# Fitting a minibinder to an SCP2 domain

The site on this SCP2 sterol-binding domain-containing protein, from an Actinomycetota bacterium, mixes aromatic and aliphatic side chains with charged groups and exposed backbone. A binder has to cover the greasy surface without burying polar atoms that have no partner. Every structure and binding effect described here is computed rather than measured.

Target sequence: MPRFLSPQWIEEASAAAATSPELAEASAGVHLVVQQVVTGGPDADVRYVVSFSDGQARLRAGEAADADVTFTTDWESAVAVATGTASAQDAFTSGRLRVRGDVTALLRHARALDGLHAVFAGLRERTTY

Starting minibinder, 85 residues: SSAEAFGLVAALLAGWDRGVEPVRDPETGDPVILVRRKSDGTEYYLVTVAPDEPARARRLTAEEFREARRLAREDPEELFRRYVR

Modelled complex:
């Protein structure tokens, strides 16, 4: 089972997103690039990009110069939200989850983001934290 | 997970009222977003967004939220003066 946010985990997450017909429908016409930054992990800080391009969602390691929105959080907070031991709302309002950029684009594309969340819910069972 | 890390945003958005509309500052063009927490239904926030800063959430009372929503429609300059600046 891949470790949370490892290169293998990112690759498997991207494959799951690419093969979901529900996500493809939910992301039709969506163009959005989201940079993720998770600091303080067991090996190193993790940077990866989630991109939507008209019905296709992908993840890749690295950075996007053209990111519409950037999320930054520490490892502990990322794991806590991922495992359900803390709420994303609390992390955001306490400043542990920081969001920069075109936040209104997230609201416009909430359906695609819900679709991605649903696709990745199954990965939880196959993830090592 | 990566999905759960990106899902932080989706989980955050799923917890808010879906009818949220952004309102732009007449002076700067920067948006604010009035949100209500969907689960258990009683938390209200004004989220400020600027190009060079992380988004910031200000907790509002129910009365402040109703007023802010009214001002967003009727007098955005007063909304920003009273709740943002």

Each mutant is built on the reference, the best design so far, and compared with it. Changes are always in the binder, and the residues they contact belong to the target.

## The second strand and first helix

P31W replaces a strand proline that has no steady contact with the target. The model suggests this mutant may well bind less avidly. The tryptophan finds no lasting partner either, and binder Phe6 and Leu12 lose contact with target Gln36 and Ala88, respectively. The ring probably adds bulk without burying useful surface.

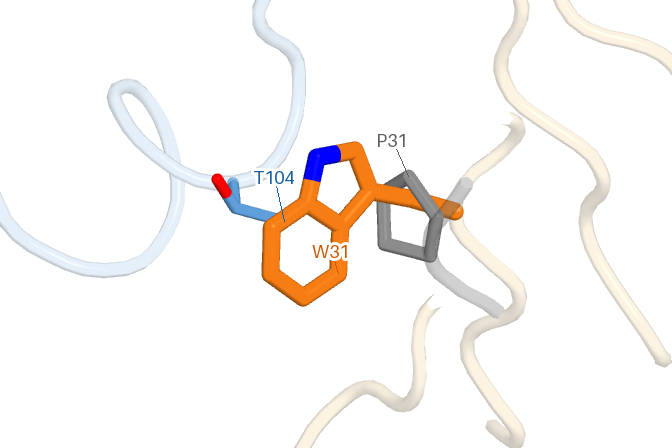
P31W near target Thr104, with the old side chain in gray, the new one in orange and the target's residues in blue. Each close-up shows one of several predicted models, with close polar atoms joined by dashes; the description keeps to bonds found in a majority of the models.

V20S/P31Y/E53N changes two residues without steady partners, plus Glu53, which grazes target Val99 and Arg100. The predicted effect is reduced binding. Tyr31 reaches target Thr104, Ser20 stays unengaged and Asn53 remains marginal. Removing a negative charge near Arg100 may hurt, but no change is isolated.

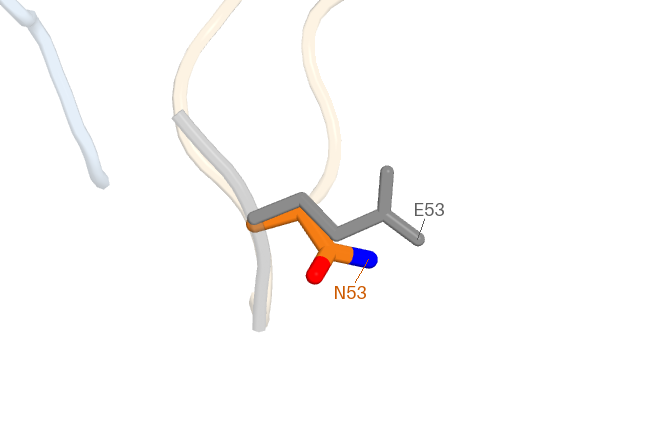
E53N, with no target residue close enough to be drawn.

A10G/L12F/R37Y alters Ala10, which rests on target Leu113 and His117; Leu12, against Ala88, Gln89 and Phe92; and Arg37, which touches Gln89 and pairs with Asp90. If these changes are applied, predicted binding goes down. Gly10 nearly loses its partners, Phe12 meets target Phe71, Phe92 and Leu106, and Tyr37 keeps only Gln89. The missing salt bridge and a more flexible helix are both plausible costs.

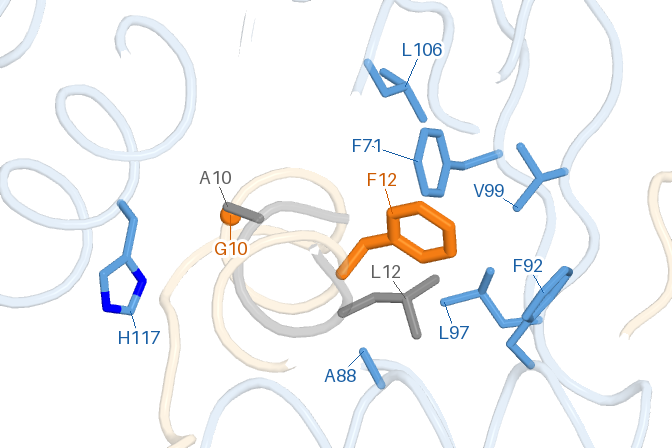
L12F and A10G among target Phe71, Ala88, Phe92, Leu106 and His117.

G15A adds a methyl group to a helix glycine that only brushes target Gln89. If we introduce it, we expect far looser binding. The model no longer places the binder with confidence, so there are no new contacts to read. This position may lack room for a side chain or need a backbone shape that favors glycine.

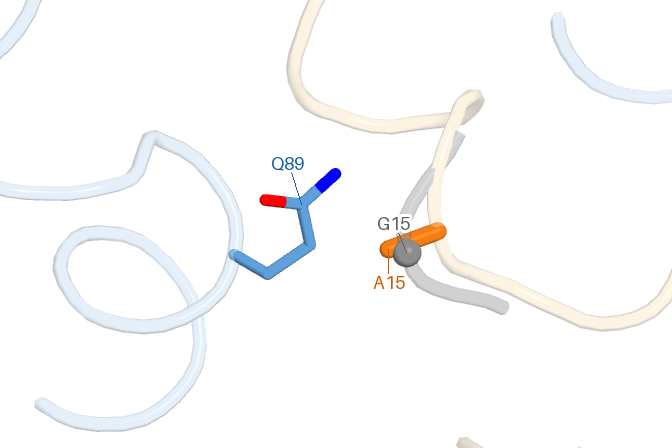
G15A beside target Gln89.

S1D/I33L/P51S changes the unengaged Ser1, Ile33 against target Leu107, and Pro51 at the fringe of Arg100. In the prediction, this mutant underperforms the reference. Asp1 skims several target residues, including Phe4, Gln36 and Tyr48, while Leu33 and Ser51 keep their predecessors' partners. Binder Leu12 leaves target Ala88 and binder Pro22 leaves Thr104, but the contacts do not single out a cause.

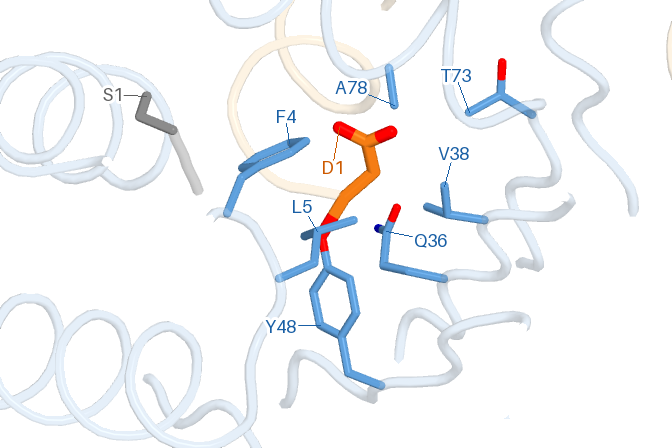
S1D near target Phe4, Gln36 and Tyr48, with the old binder laid onto the new pose.

## The surface from target Asp90 to Val103

R37A shortens the arginine that lies against target Gln89 and forms a salt bridge with Asp90. By the prediction, the binder may well hold less avidly. Alanine reaches neither partner, and binder Phe6 also leaves target Gln36. Since Tyr37 likewise appears in a weaker mutant, the charge pair probably matters.

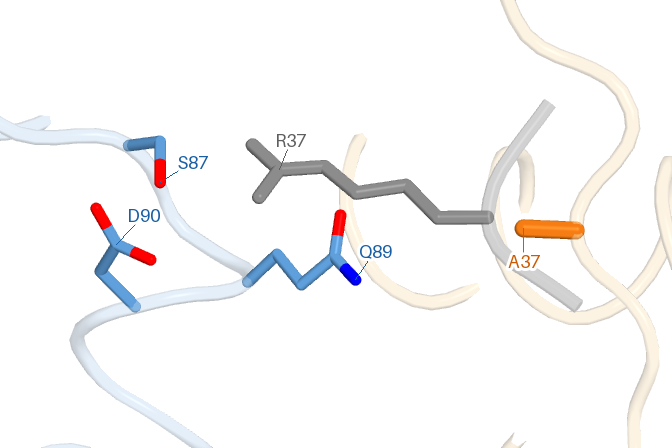
R37A opposite target Ser87, Gln89 and Asp90.

P54D replaces a loop proline that leans on target Arg98. Predicted binding improves, and this mutant becomes the reference. Asp54 keeps that contact and forms salt bridges with target Arg98 and Arg100, while binder Ala3 gains a backbone hydrogen bond to target His117. A carboxylate seems well matched to these neighboring positive charges.

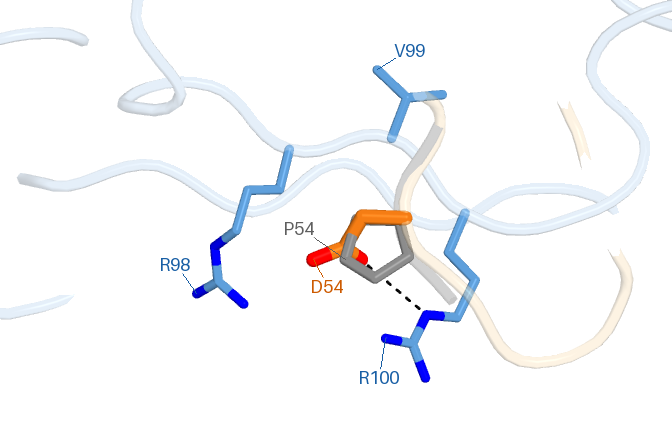
P54D beside target Arg98, Val99 and Arg100.

V49N puts an amide in place of the valine touching target Val103. With it applied, computed binding stays about flat, so the change is not kept. Asn49 retains the contact and hydrogen-bonds to the backbone of target Gly101 and Val103, while binder Ala3 loses its bond. The new bonds may only repay the cost of taking the amide out of water.

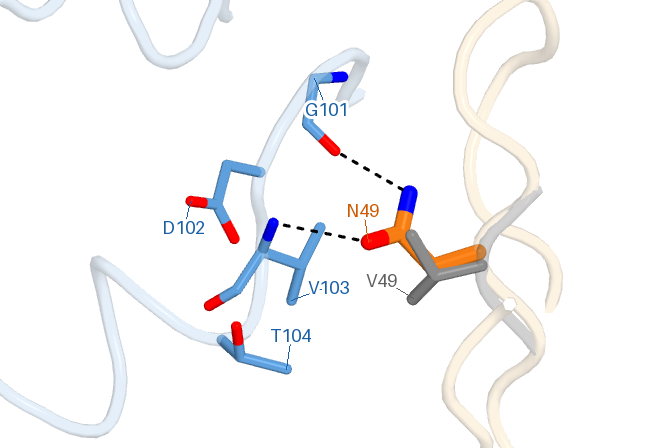
V49N near target Gly101, Val103 and Thr104.

Y45I swaps out the aromatic ring lying on target Thr93. If we introduce it, the model gives looser binding. Ile45 still touches Thr93, but the pose shifts: binder Leu12 loses its backbone hydrogen bond to target Gln89, Trp16 leaves Thr93 and Arg18 leaves Leu107. The broad ring may help set the binder's angle against the target.

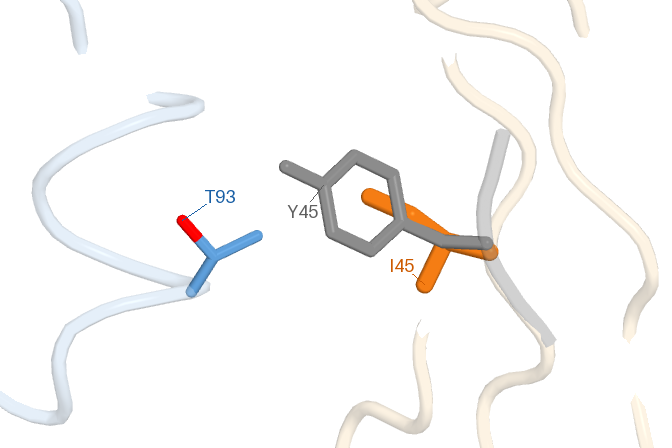
Y45I against target Thr93.

## The N-terminal segment, helix and flanking loops

E4P/A5S/G7N changes three residues that make only glancing contact in the reference: Glu4 with target Val81 and His117, Ala5 with these and Ala82 and Arg124, and Gly7 with His117 and Phe120. The mutant is predicted to outperform the reference and takes its place, keeping Asp54.

Pro4 settles against target Thr83, Gly84 and Arg124. Ser5 makes backbone-to-backbone hydrogen bonds with Val81 and Ala82 and also bonds to His117, which Asn7 now touches. Together the changes probably order a loosely held segment, though their separate shares are unknown.

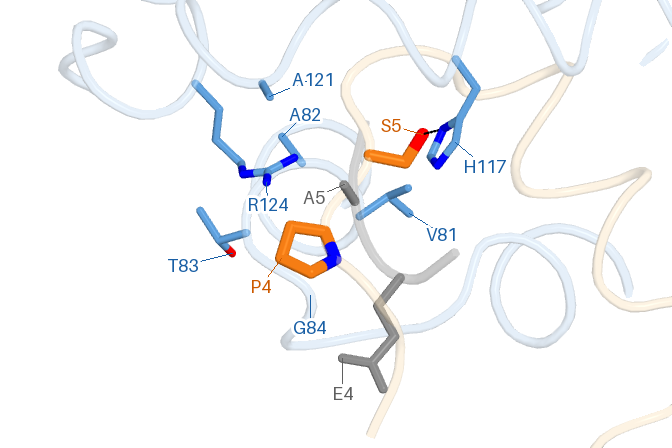
E4P and A5S near target Val81, Ala82, Thr83, Gly84, His117 and Arg124.

L12F/W16F/A57P alters Leu12, now against target Phe71, Ala88, Gln89 and Phe92; Trp16, on Gln89 and Thr93; and Ala57, on Phe92. The modelled binder may well bind less avidly. Phe12 keeps its backbone bond but no longer fits against Ala88 and Gln89, Phe16 misses Thr93, and Pro57 still meets Phe92. Both mutants carrying Phe12 fare worse, which hints at a poorer fit without isolating it.

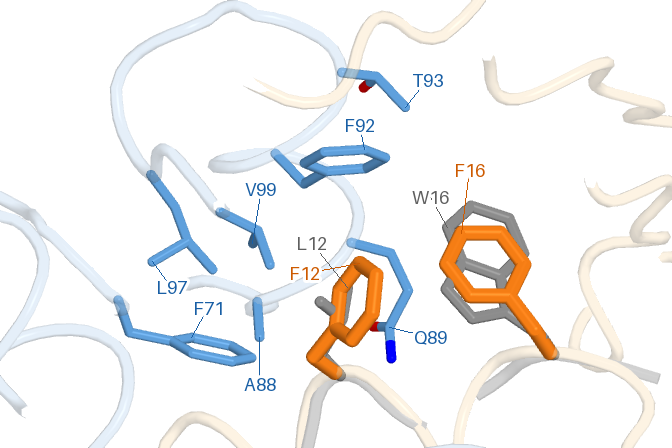
L12F and W16F among target Phe71, Ala88, Gln89, Phe92 and Thr93.

D54R reverses the charge of the aspartate paired with target Arg98 and Arg100. The computed effect is weaker engagement. Arg54 still lies against Arg98, but the salt bridges are gone and like charges now meet. This supports the inference that negative charge is what helps here.

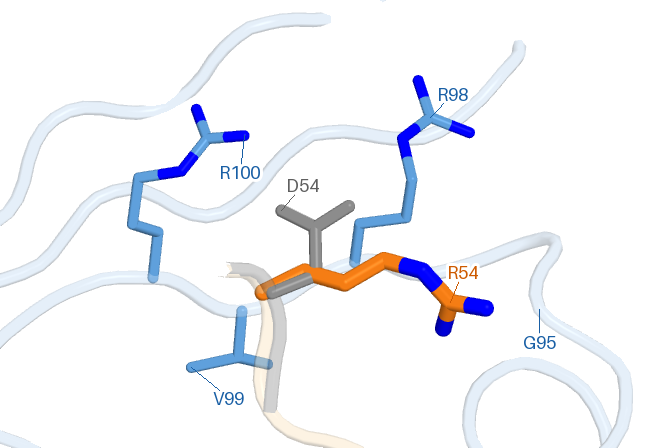
D54R beside target Arg98, Val99 and Arg100.

N7Q/A10L/G15Q enlarges Asn7 and Ala10, both touching target His117, and Gly15, at the edge of Gln89. If these are applied, predicted binding falls sharply. Gln7 bonds to His117, Leu10 also reaches target Asp114, and Gln15 hardly engages Gln89. The pose shifts, pulling binder Pro4 off target Thr83 and Gly84. Given the G15A result, the side chain at position 15 is the leading suspect.

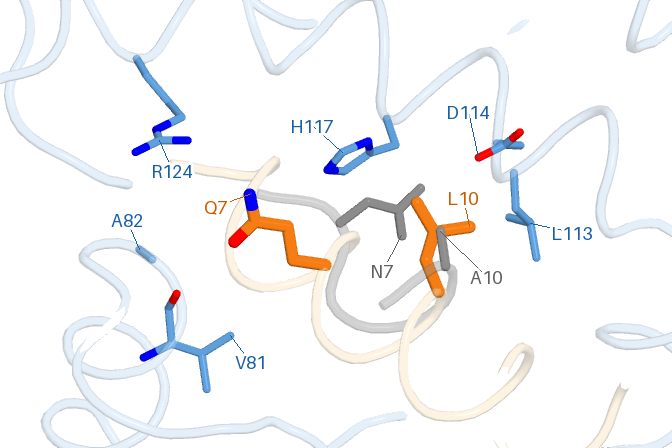
N7Q and A10L near target Leu113, Asp114 and His117, with the old binder laid onto the new pose.

V9A trims a helix valine that contacts target Phe71, Leu106 and Leu113. If we introduce it, we expect steady binding, and the reference keeps valine. Ala9 gives up Leu106 and binder Asn7 leaves target His117, but binder Ala10 gains Leu113, perhaps offsetting the loss.

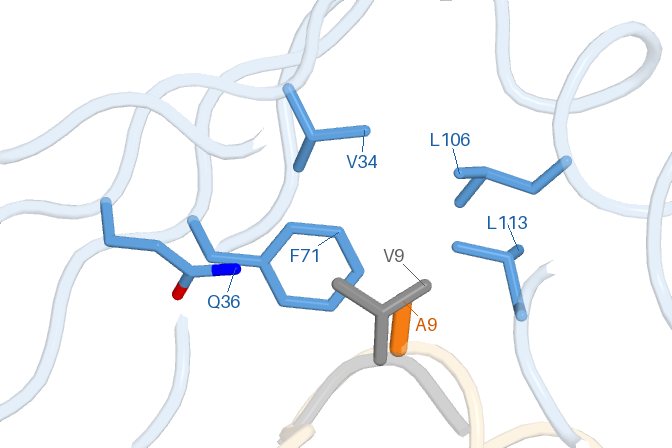
V9A among target Phe71, Leu106 and Leu113.

A10V/R24M/D52E changes Ala10, on target His117; Arg24, hydrogen-bonded to Thr104; and Asp52, whose backbone bonds to Arg100. This mutant underperforms the reference in the model. Val10 adds target Leu113 and Glu52 keeps its bond, but Met24 has no steady partner and binder Ser5 loses its backbone bonds to target Val81 and Ala82. Those polar losses may outweigh the extra packing.

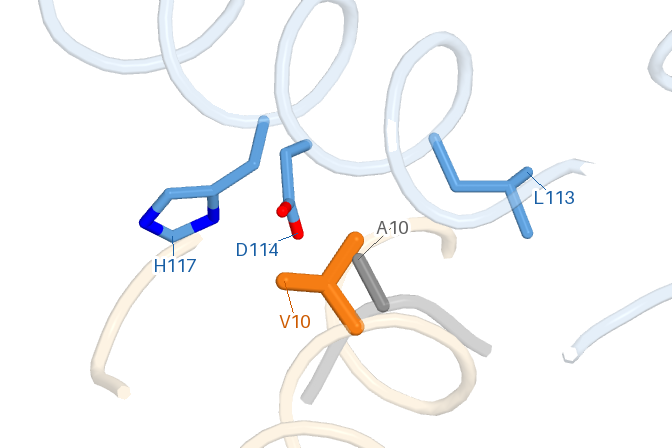
A10V near target Leu113, Asp114 and His117.

N7F/Y45T/D54T replaces Asn7 on target His117, Tyr45 on Thr93, and Asp54 between Arg98 and Arg100. The prediction is that it may well bind less avidly. Phe7 enters a hydrophobic cluster including target Trp9, Tyr48, Leu116 and Phe120, but both threonines make only faint contact and the salt bridges vanish. Positions 45 and 54 each prove sensitive alone, so their changes could mask any benefit from Phe7.

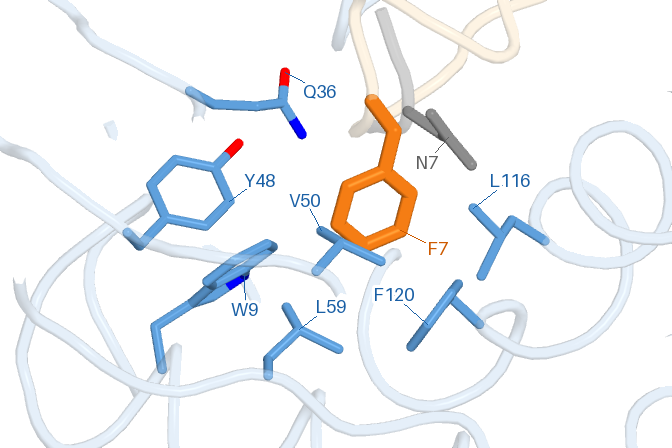
N7F among target Trp9, Tyr48, Val50, Leu59, Leu116 and Phe120.

A11G removes the methyl from a helix alanine whose backbone hydrogen-bonds to target Gln89. The predicted effect is reduced binding. Gly11 keeps the bond, binder Leu8 gains target Phe71, and binder Asn7 leaves His117. These small shifts explain little; glycine may simply make the helix less stable.

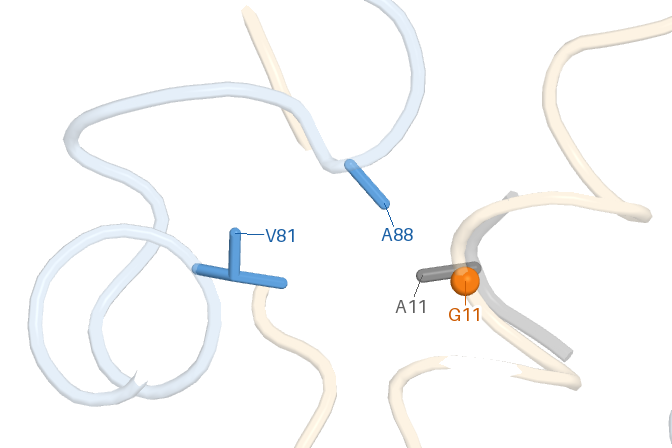
A11G near target Val81 and Ala88.

## The whole interface

The best design carries E4P/A5S/G7N/P54D. It is predicted to bind far better than the start, and its interface is modelled with confidence.

Final sequence: SSAPSFNLVAALLAGWDRGVEPVRDPETGDPVILVRRKSDGTEYYLVTVAPDEDARARRLTAEEFREARRLAREDPEELFRRYVR

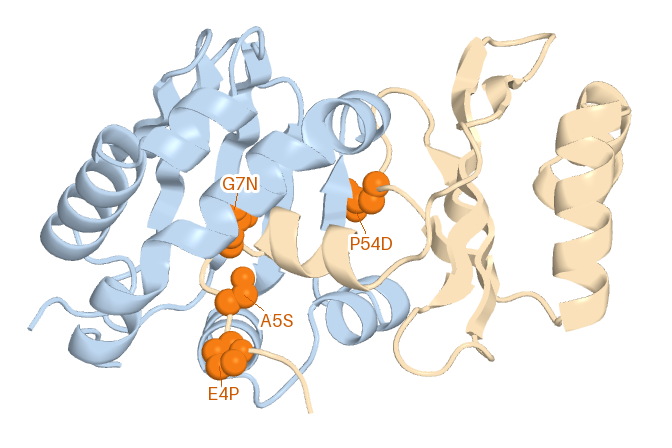
The final complex, with the target in pale blue, the binder in pale orange and the side chains that differ from the start as orange spheres.

The predictions favor a hydrophobic center with matched charges around it. Binder Val9, Leu12 and Leu13 cover target Phe71, Phe92, Leu106 and Leu113, with alanine tolerated at position 9. Aromatic Trp16 and Tyr45 lie over target Thr93. At the rim, the model prefers a positive side chain at binder position 37 for target Asp90 and a negative one at 54 for Arg98 and Arg100. Position 49 accepts valine or asparagine.

At the N-terminus, the predictions favor Pro4, Ser5 and Asn7 as a set, lying along target Val81 to Gly84 and His117. In that arrangement, binder Phe6 sits among target Phe4, Trp9 and Phe120.

Above all, the predictions argue against replacing binder Gly15. They also disfavor glycine at 11, tryptophan at 31, isoleucine at 45, and giving up the charge pairs at 37 and 54.